# A nanobody against Prochlorococcus DUF170

The binder covered a patch of DUF170, from Prochlorococcus, where strands carrying both acidic and hydrophobic side chains met the surrounding loops and a glycine-rich tail.

Target sequence: MKIIVNGKEKNIEIGNEKALLSSALKLLGYKPKTIVVEVNDLIINSNKWDNQILKEGDKLEIVSIVGGG

Starting nanobody: QVQLVESGGGLVQAGGSLRLSCAASGRTSSILFVGWFRQAQGKEREFVATILWSDSRPYYTNSVKGRFTISRDDATNTVYLQMNSLKPEDTAIYYCAAILRGDPHPNLGEDGYKYWGQGTQVTVSS

Co-folded model of the target and the binder:
Amino acid sequence: MKIIVNGKEKNIEIGNEKALLSSALKLLGYKPKTIVVEVNDLIINSNKWDNQILKEGDKLEIVSIVGGG
Amino acid sequence: QVQLVESGGGLVQAGGSLRLSCAASGRTSSILFVGWFRQAQGKEREFVATILWSDSRPYYTNSVKGRFTISRDDATNTVYLQMNSLKPEDTAIYYCAAILRGDPHPNLGEDGYKYWGQGTQVTVSS
Repeated sequence: MKIIVNGKEKNIEIGNEKALLSSALKLLGYKPKTIVVEVNDLIINSNKWDNQILKEGDKLEIVSIVGGG
Repeated sequence: QVQLVESGGGLVQAGGSLRLSCAASGRTSSILFVGWFRQAQGKEREFVATILWSDSRPYYTNSVKGRFTISRDDATNTVYLQMNSLKPEDTAIYYCAAILRGDPHPNLGEDGYKYWGQGTQVTVSS
């Protein structure tokens, strides 16, 4: 499926019928406790990531809490 | 594009208070974070506080927790930094900065903020 991550189109394959945000974040290589995530301009708290189902064309904004330096 | 204009700096005695303002204009709907950095003379610029634009969730550096409060007014696209119990160590130029959506590698460190104001001087006398 195609989603937009930080302004860039990404093609991800989850491998089943449910495209969970938690699965997408793992495939994209993000560590859960190091990021803030918006889906379509809405903050999704980490305790909801296993319940958030992604759709084709969803826009993810993923920001590292641990700053580069 | 976003423009940021700081105001509210000045001279204050130790133990006093100031409120800084950061007025955002331009493509403000693209804002993800607005925050404050400060630079004392001869020192590196350091993170002070930031606020997540969508739900006003604040983040602070440890040295200002309990003394500083960041807030926003979405009607005026303005971010405030209320600074209480000021110390001489808080003397610095304070910069407002923003992270916008669509940055391929956004982060809360200084290098993640792509838009900057000109700065406002805060001087705390003993």

Numbering runs sequentially along each chain, not by an antibody scheme. All structures, and all verdicts on binding, were computed rather than measured. Each design was built on the best so far, called the reference, which was initially the starting nanobody.

## P106L and G109T

Engineered into the reference, P106L and G109T loosened predicted binding. In CDR3, P106 had rested against target N6 and V63 and shared a backbone hydrogen bond with S64, while G109 grazed the target's tail. No reliable pose emerged; replacing proline and glycine may have reshaped the loop.

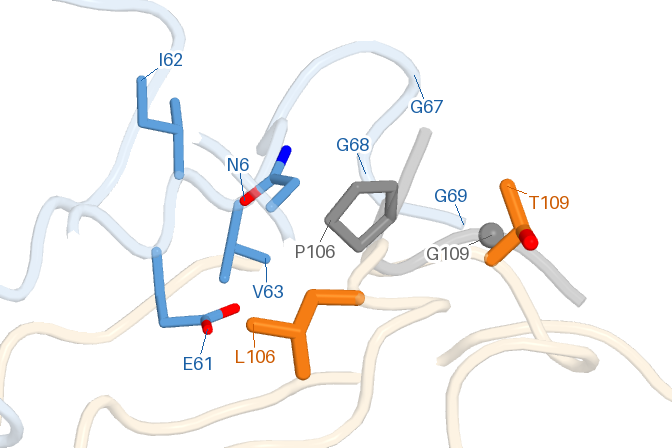
P106L and G109T near target N6, V63 and G67–G69, with old side chains gray, new ones orange and target residues blue. Only one of the repeated predictions is pictured each time, with dashes for its possible hydrogen bonds; the text follows the consensus of the predictions, so the two can differ.

## S54L and D111I

For S54L with D111I, the predicted call was much weaker binding. CDR2's S54 had hydrogen-bonded to target E38, which a leucine side chain cannot do; CDR3's D111 had only brushed target G68. The model could not place this design confidently.

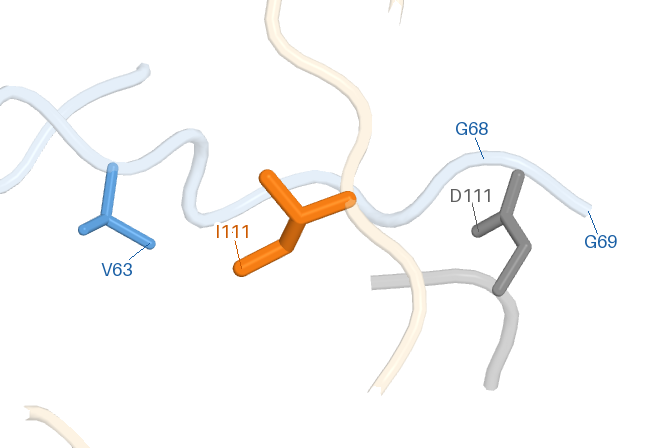
D111I near target V63, G68 and G69, laid onto the earlier pose.

## F33Y and L52I

The computed consequence of F33Y and L52I was greatly weakened binding. CDR1's F33 had packed against target V63, and CDR2's L52 against target I43. The pose became uncertain, perhaps because these hydrophobic contacts could not accommodate an added hydroxyl or shifted branch.

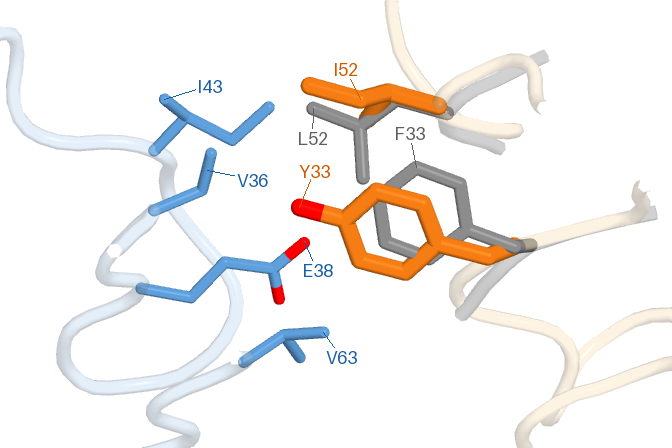
F33Y and L52I with target V36, E38, I43 and V63.

## R101N and N107F

Put simply, R101N and N107F made the modelled binder stick far less tightly. In CDR3, R101 had formed salt bridges with target E38 and D41 and lain against E61; N107 had touched target S64 and G67. Asparagine lacks arginine's charge and reach, and phenylalanine adds bulk. Docking was unresolved.

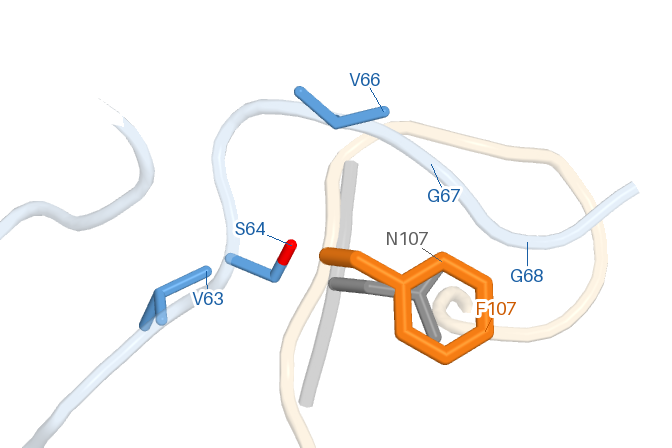
N107F near target S64 and G67, laid onto the earlier pose.

## L32F and R101G

Introduced together, L32F and R101G sharply loosened predicted binding. CDR1's L32 had fitted against target E38 and V63, where a ring might crowd, and glycine left nothing to pair with the target's acids. No dependable pose remained.

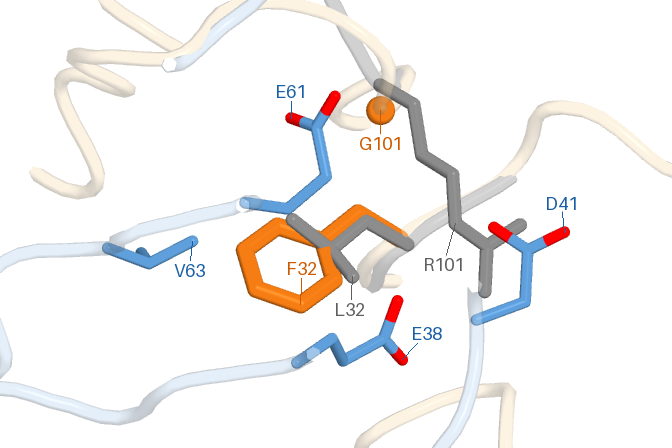
L32F and R101G with target E38, D41, E61 and V63, laid onto the earlier pose.

## L32Y and R101K

L32Y with R101K was predicted to reduce binding severely, and left the pose in doubt. Lysine kept the charge but not the branched guanidinium that had bridged target E38 and D41. Tyrosine's bulk beside target V63 could equally have been responsible.

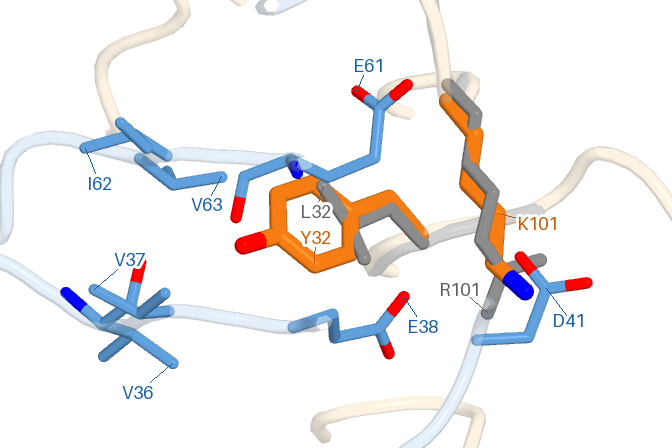
L32Y and R101K with target E38, D41 and V63, laid onto the earlier pose.

## V34M and N107S

The predicted consequence of V34M and N107S was greatly strengthened binding. Neither valine nor methionine at CDR1 position 34 touched the target steadily, and S107 kept asparagine's contact with target S64 but lost G67. The contacts did not explain the gain, though methionine may have improved the nanobody's internal packing. This design became the reference.

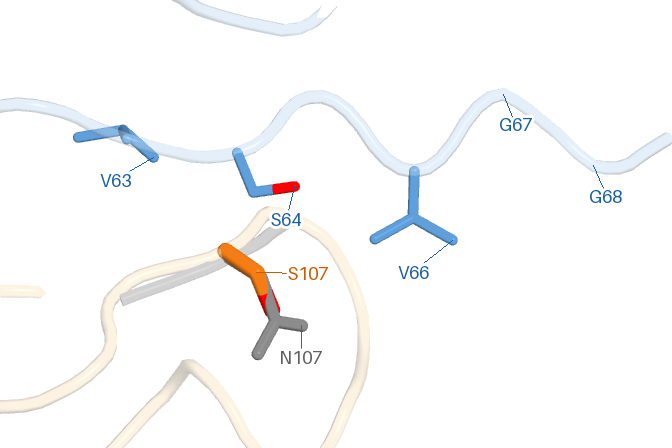
N107S beside target S64 and G67.

## L52M and R101T

In short, L52M and R101T made the computed binder hold far less tightly. Flexible methionine replaced the leucine against target I43, and short, neutral threonine could not reproduce the salt bridges to target E38 and D41. No convincing pose was found.

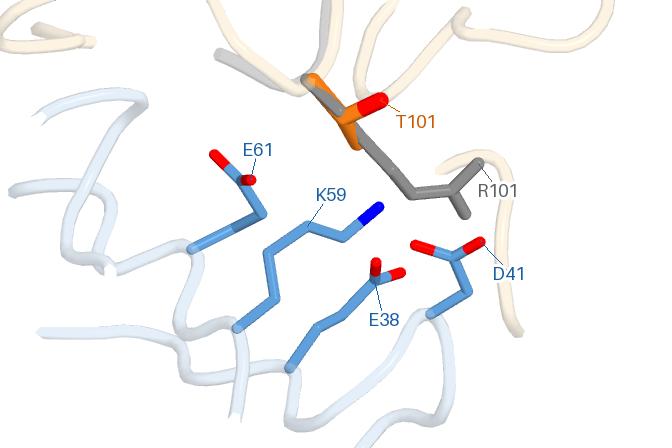
R101T with target E38, D41 and E61, laid onto the earlier pose.

## G102Q and D103S

Built into the reference, G102Q and D103S greatly loosened predicted binding. In CDR3, Q102 retained glycine's backbone hydrogen bond to target E61 and added contact with G7, while S103, like the aspartate, merely skimmed target N6. Binder F47 also gained contact with target G68. The contacts did not account for the loss; the loop may have needed glycine's backbone freedom.

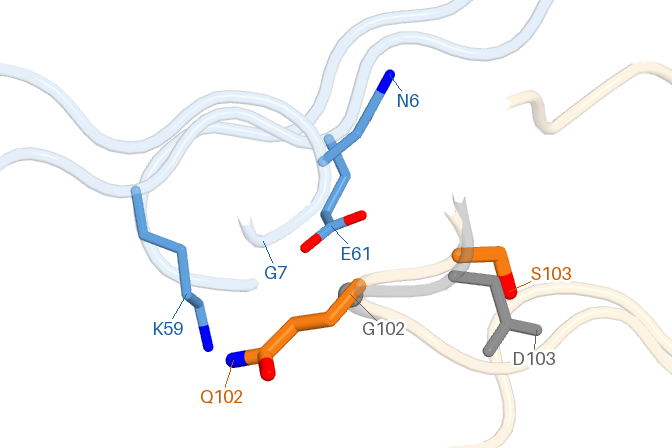
G102Q and D103S with target N6, G7, K59 and E61.

## S54Y and S107H

The prediction for S54Y with S107H was much reduced binding. Both serines gave way to rings, one at the hydrogen bond to target E38, the other against target S64. Crowding may explain why no clear pose survived.

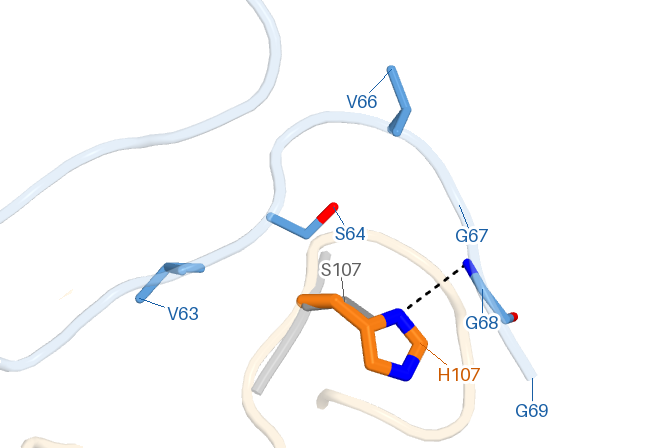
S107H near target S64 and G67–G69.

## P106L and L108A

P106L and L108A resulted in much weaker computed binding and an unsettled pose. Both CDR3 residues had made backbone hydrogen bonds with target S64. Leucine lacks the proline ring that had met target N6 and V63, and alanine probably could not cover target I65 as L108 had.

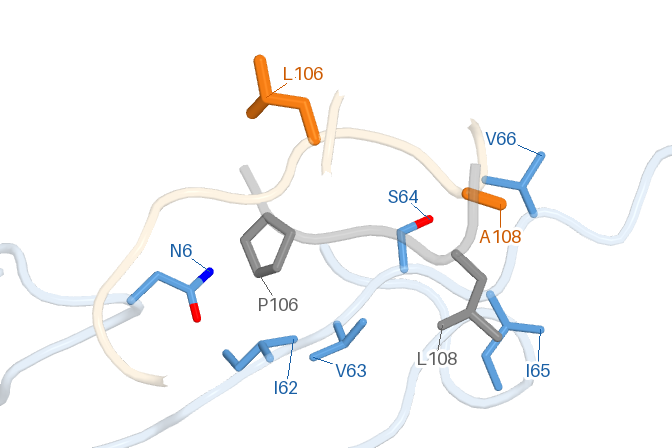
P106L and L108A with target N6 and V63–I65, laid onto the earlier pose.

## R101F and S107Q

Simply stated, R101F and S107Q made the modelled grip far weaker. Phenylalanine offered no charge to target E38 and D41, and glutamine lengthened the side chain that had sat against target S64. The binder's placement was uncertain.

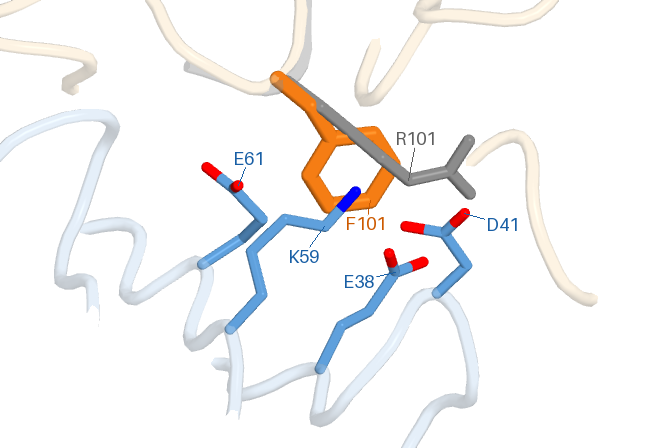
R101F with target E38, D41 and E61, laid onto the earlier pose.

## L32I and L52F

Added to the reference, L32I and L52F loosened predicted binding drastically, leaving no trustworthy pose. The leucines had met target E38 and V63 (L32) and I43 (L52). Both replacements were hydrophobic, suggesting that shape mattered at one or both sites.

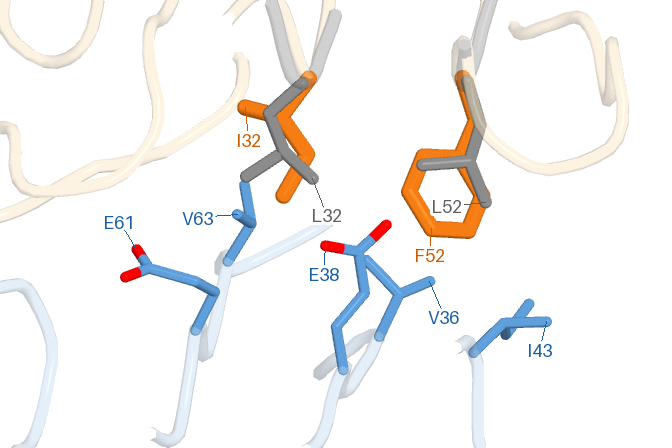
L32I and L52F with target E38, I43 and V63.

## R101K and L108P

For R101K with L108P, the computed verdict was far weaker binding, without a settled pose. Lysine again replaced the arginine spanning target E38 and D41. Proline, lacking an amide hydrogen, may have disrupted L108's backbone pairing with target S64 and its packing on I65.

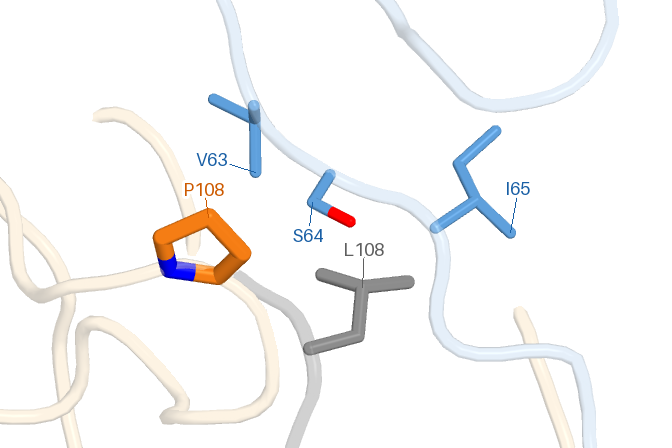
L108P beside target V63, S64 and I65, laid onto the earlier pose.

## S107N and D111S

The predicted consequence of S107N and D111S was stronger binding. The restored asparagine touched target S64 just as serine had, and neither residue at binder position 111 made steady contact. The contacts offered no explanation, although removing a negative charge might suit an acidic target patch. This design became the reference.

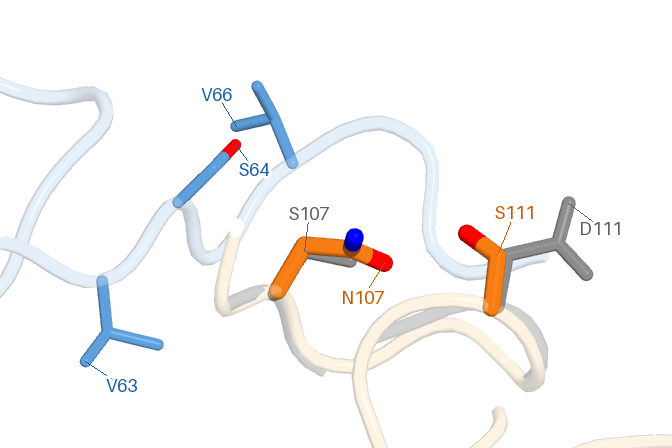
S107N and D111S with target V63, S64 and V66.

## L32R and G109Q

In brief, L32R and G109Q made the binder stick far less tightly in the prediction. Arginine might have paired with target E38, but it also put charge where leucine had covered V63. Glutamine replaced a glycine that had grazed target G68 and G69. The pose was unreliable.

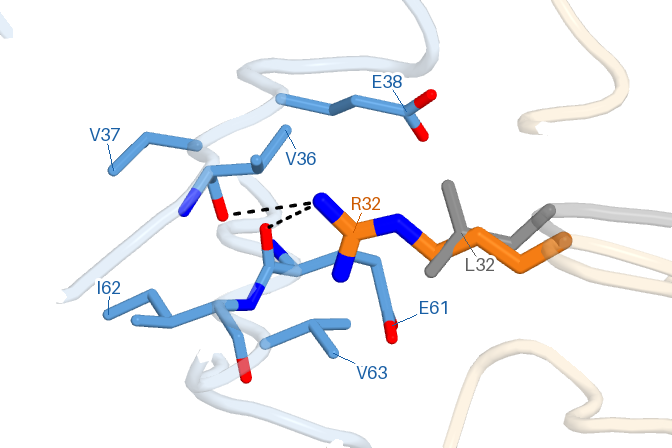
L32R with target E38, E61 and V63.

## R101Y and N107L

Placed in the reference, R101Y and N107L greatly loosened predicted binding. Tyrosine could not replace the salt bridges to target E38 and D41, and leucine put a nonpolar group against target S64. No pose was well supported.

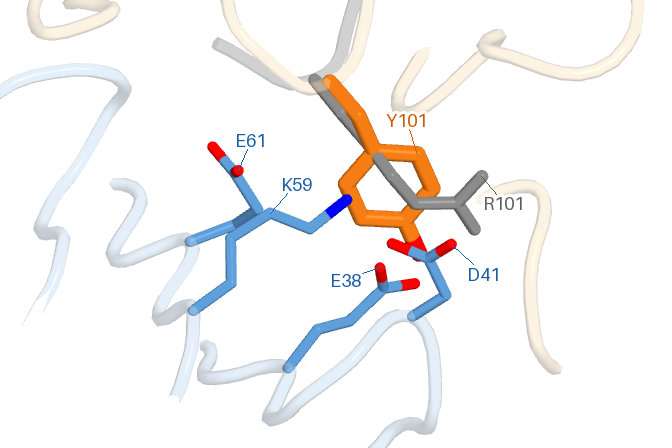
R101Y with target E38, D41 and E61, laid onto the earlier pose.

## The final design

The best design differed from the start only by V34M and D111S, and was predicted to bind far better, with a confident interface. Since position 107 had returned to asparagine, the overall gain did not require serine there. Neither retained substitution was tested alone.

Final nanobody: QVQLVESGGGLVQAGGSLRLSCAASGRTSSILFMGWFRQAQGKEREFVATILWSDSRPYYTNSVKGRFTISRDDATNTVYLQMNSLKPEDTAIYYCAAILRGDPHPNLGESGYKYWGQGTQVTVSS

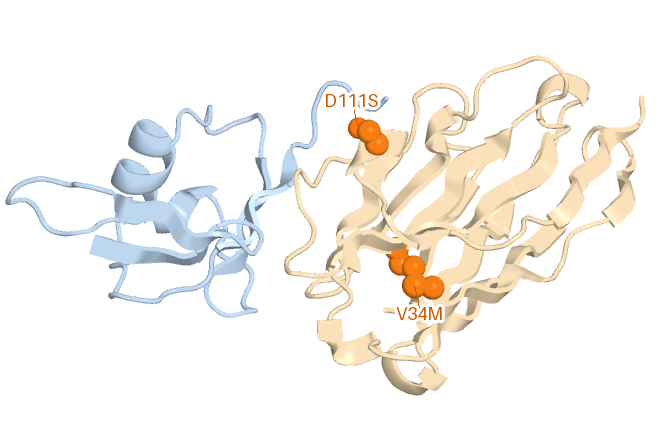
The final complex, with target pale blue, binder pale orange and side chains differing from the start as orange spheres.

## What this target wants

The predictions favored keeping the original contacts. Binder R101 supplied a long, positive side chain for target E38 and D41. Binder L32 and F33 covered target V63, L52 covered I43, and L108 covered I65, apparently needing well-fitted hydrophobic shapes. Binder S54 and R57 hydrogen-bonded to target E38 and N45, though R57 was never varied. In CDR3, the backbone of G102 engaged target E61, and those of P106 and L108 engaged target S64, beside a small polar asparagine or serine at 107.

The predictions disfavored replacing R101, even with lysine, reshaping the hydrophobic contacts, enlarging binder positions 54 or 107, and altering the proline and glycines examined in CDR3. Because substitutions came in pairs, each preference remains an inference. The changes they favored, methionine at 34 together with serine at 111, lay outside the steady contacts.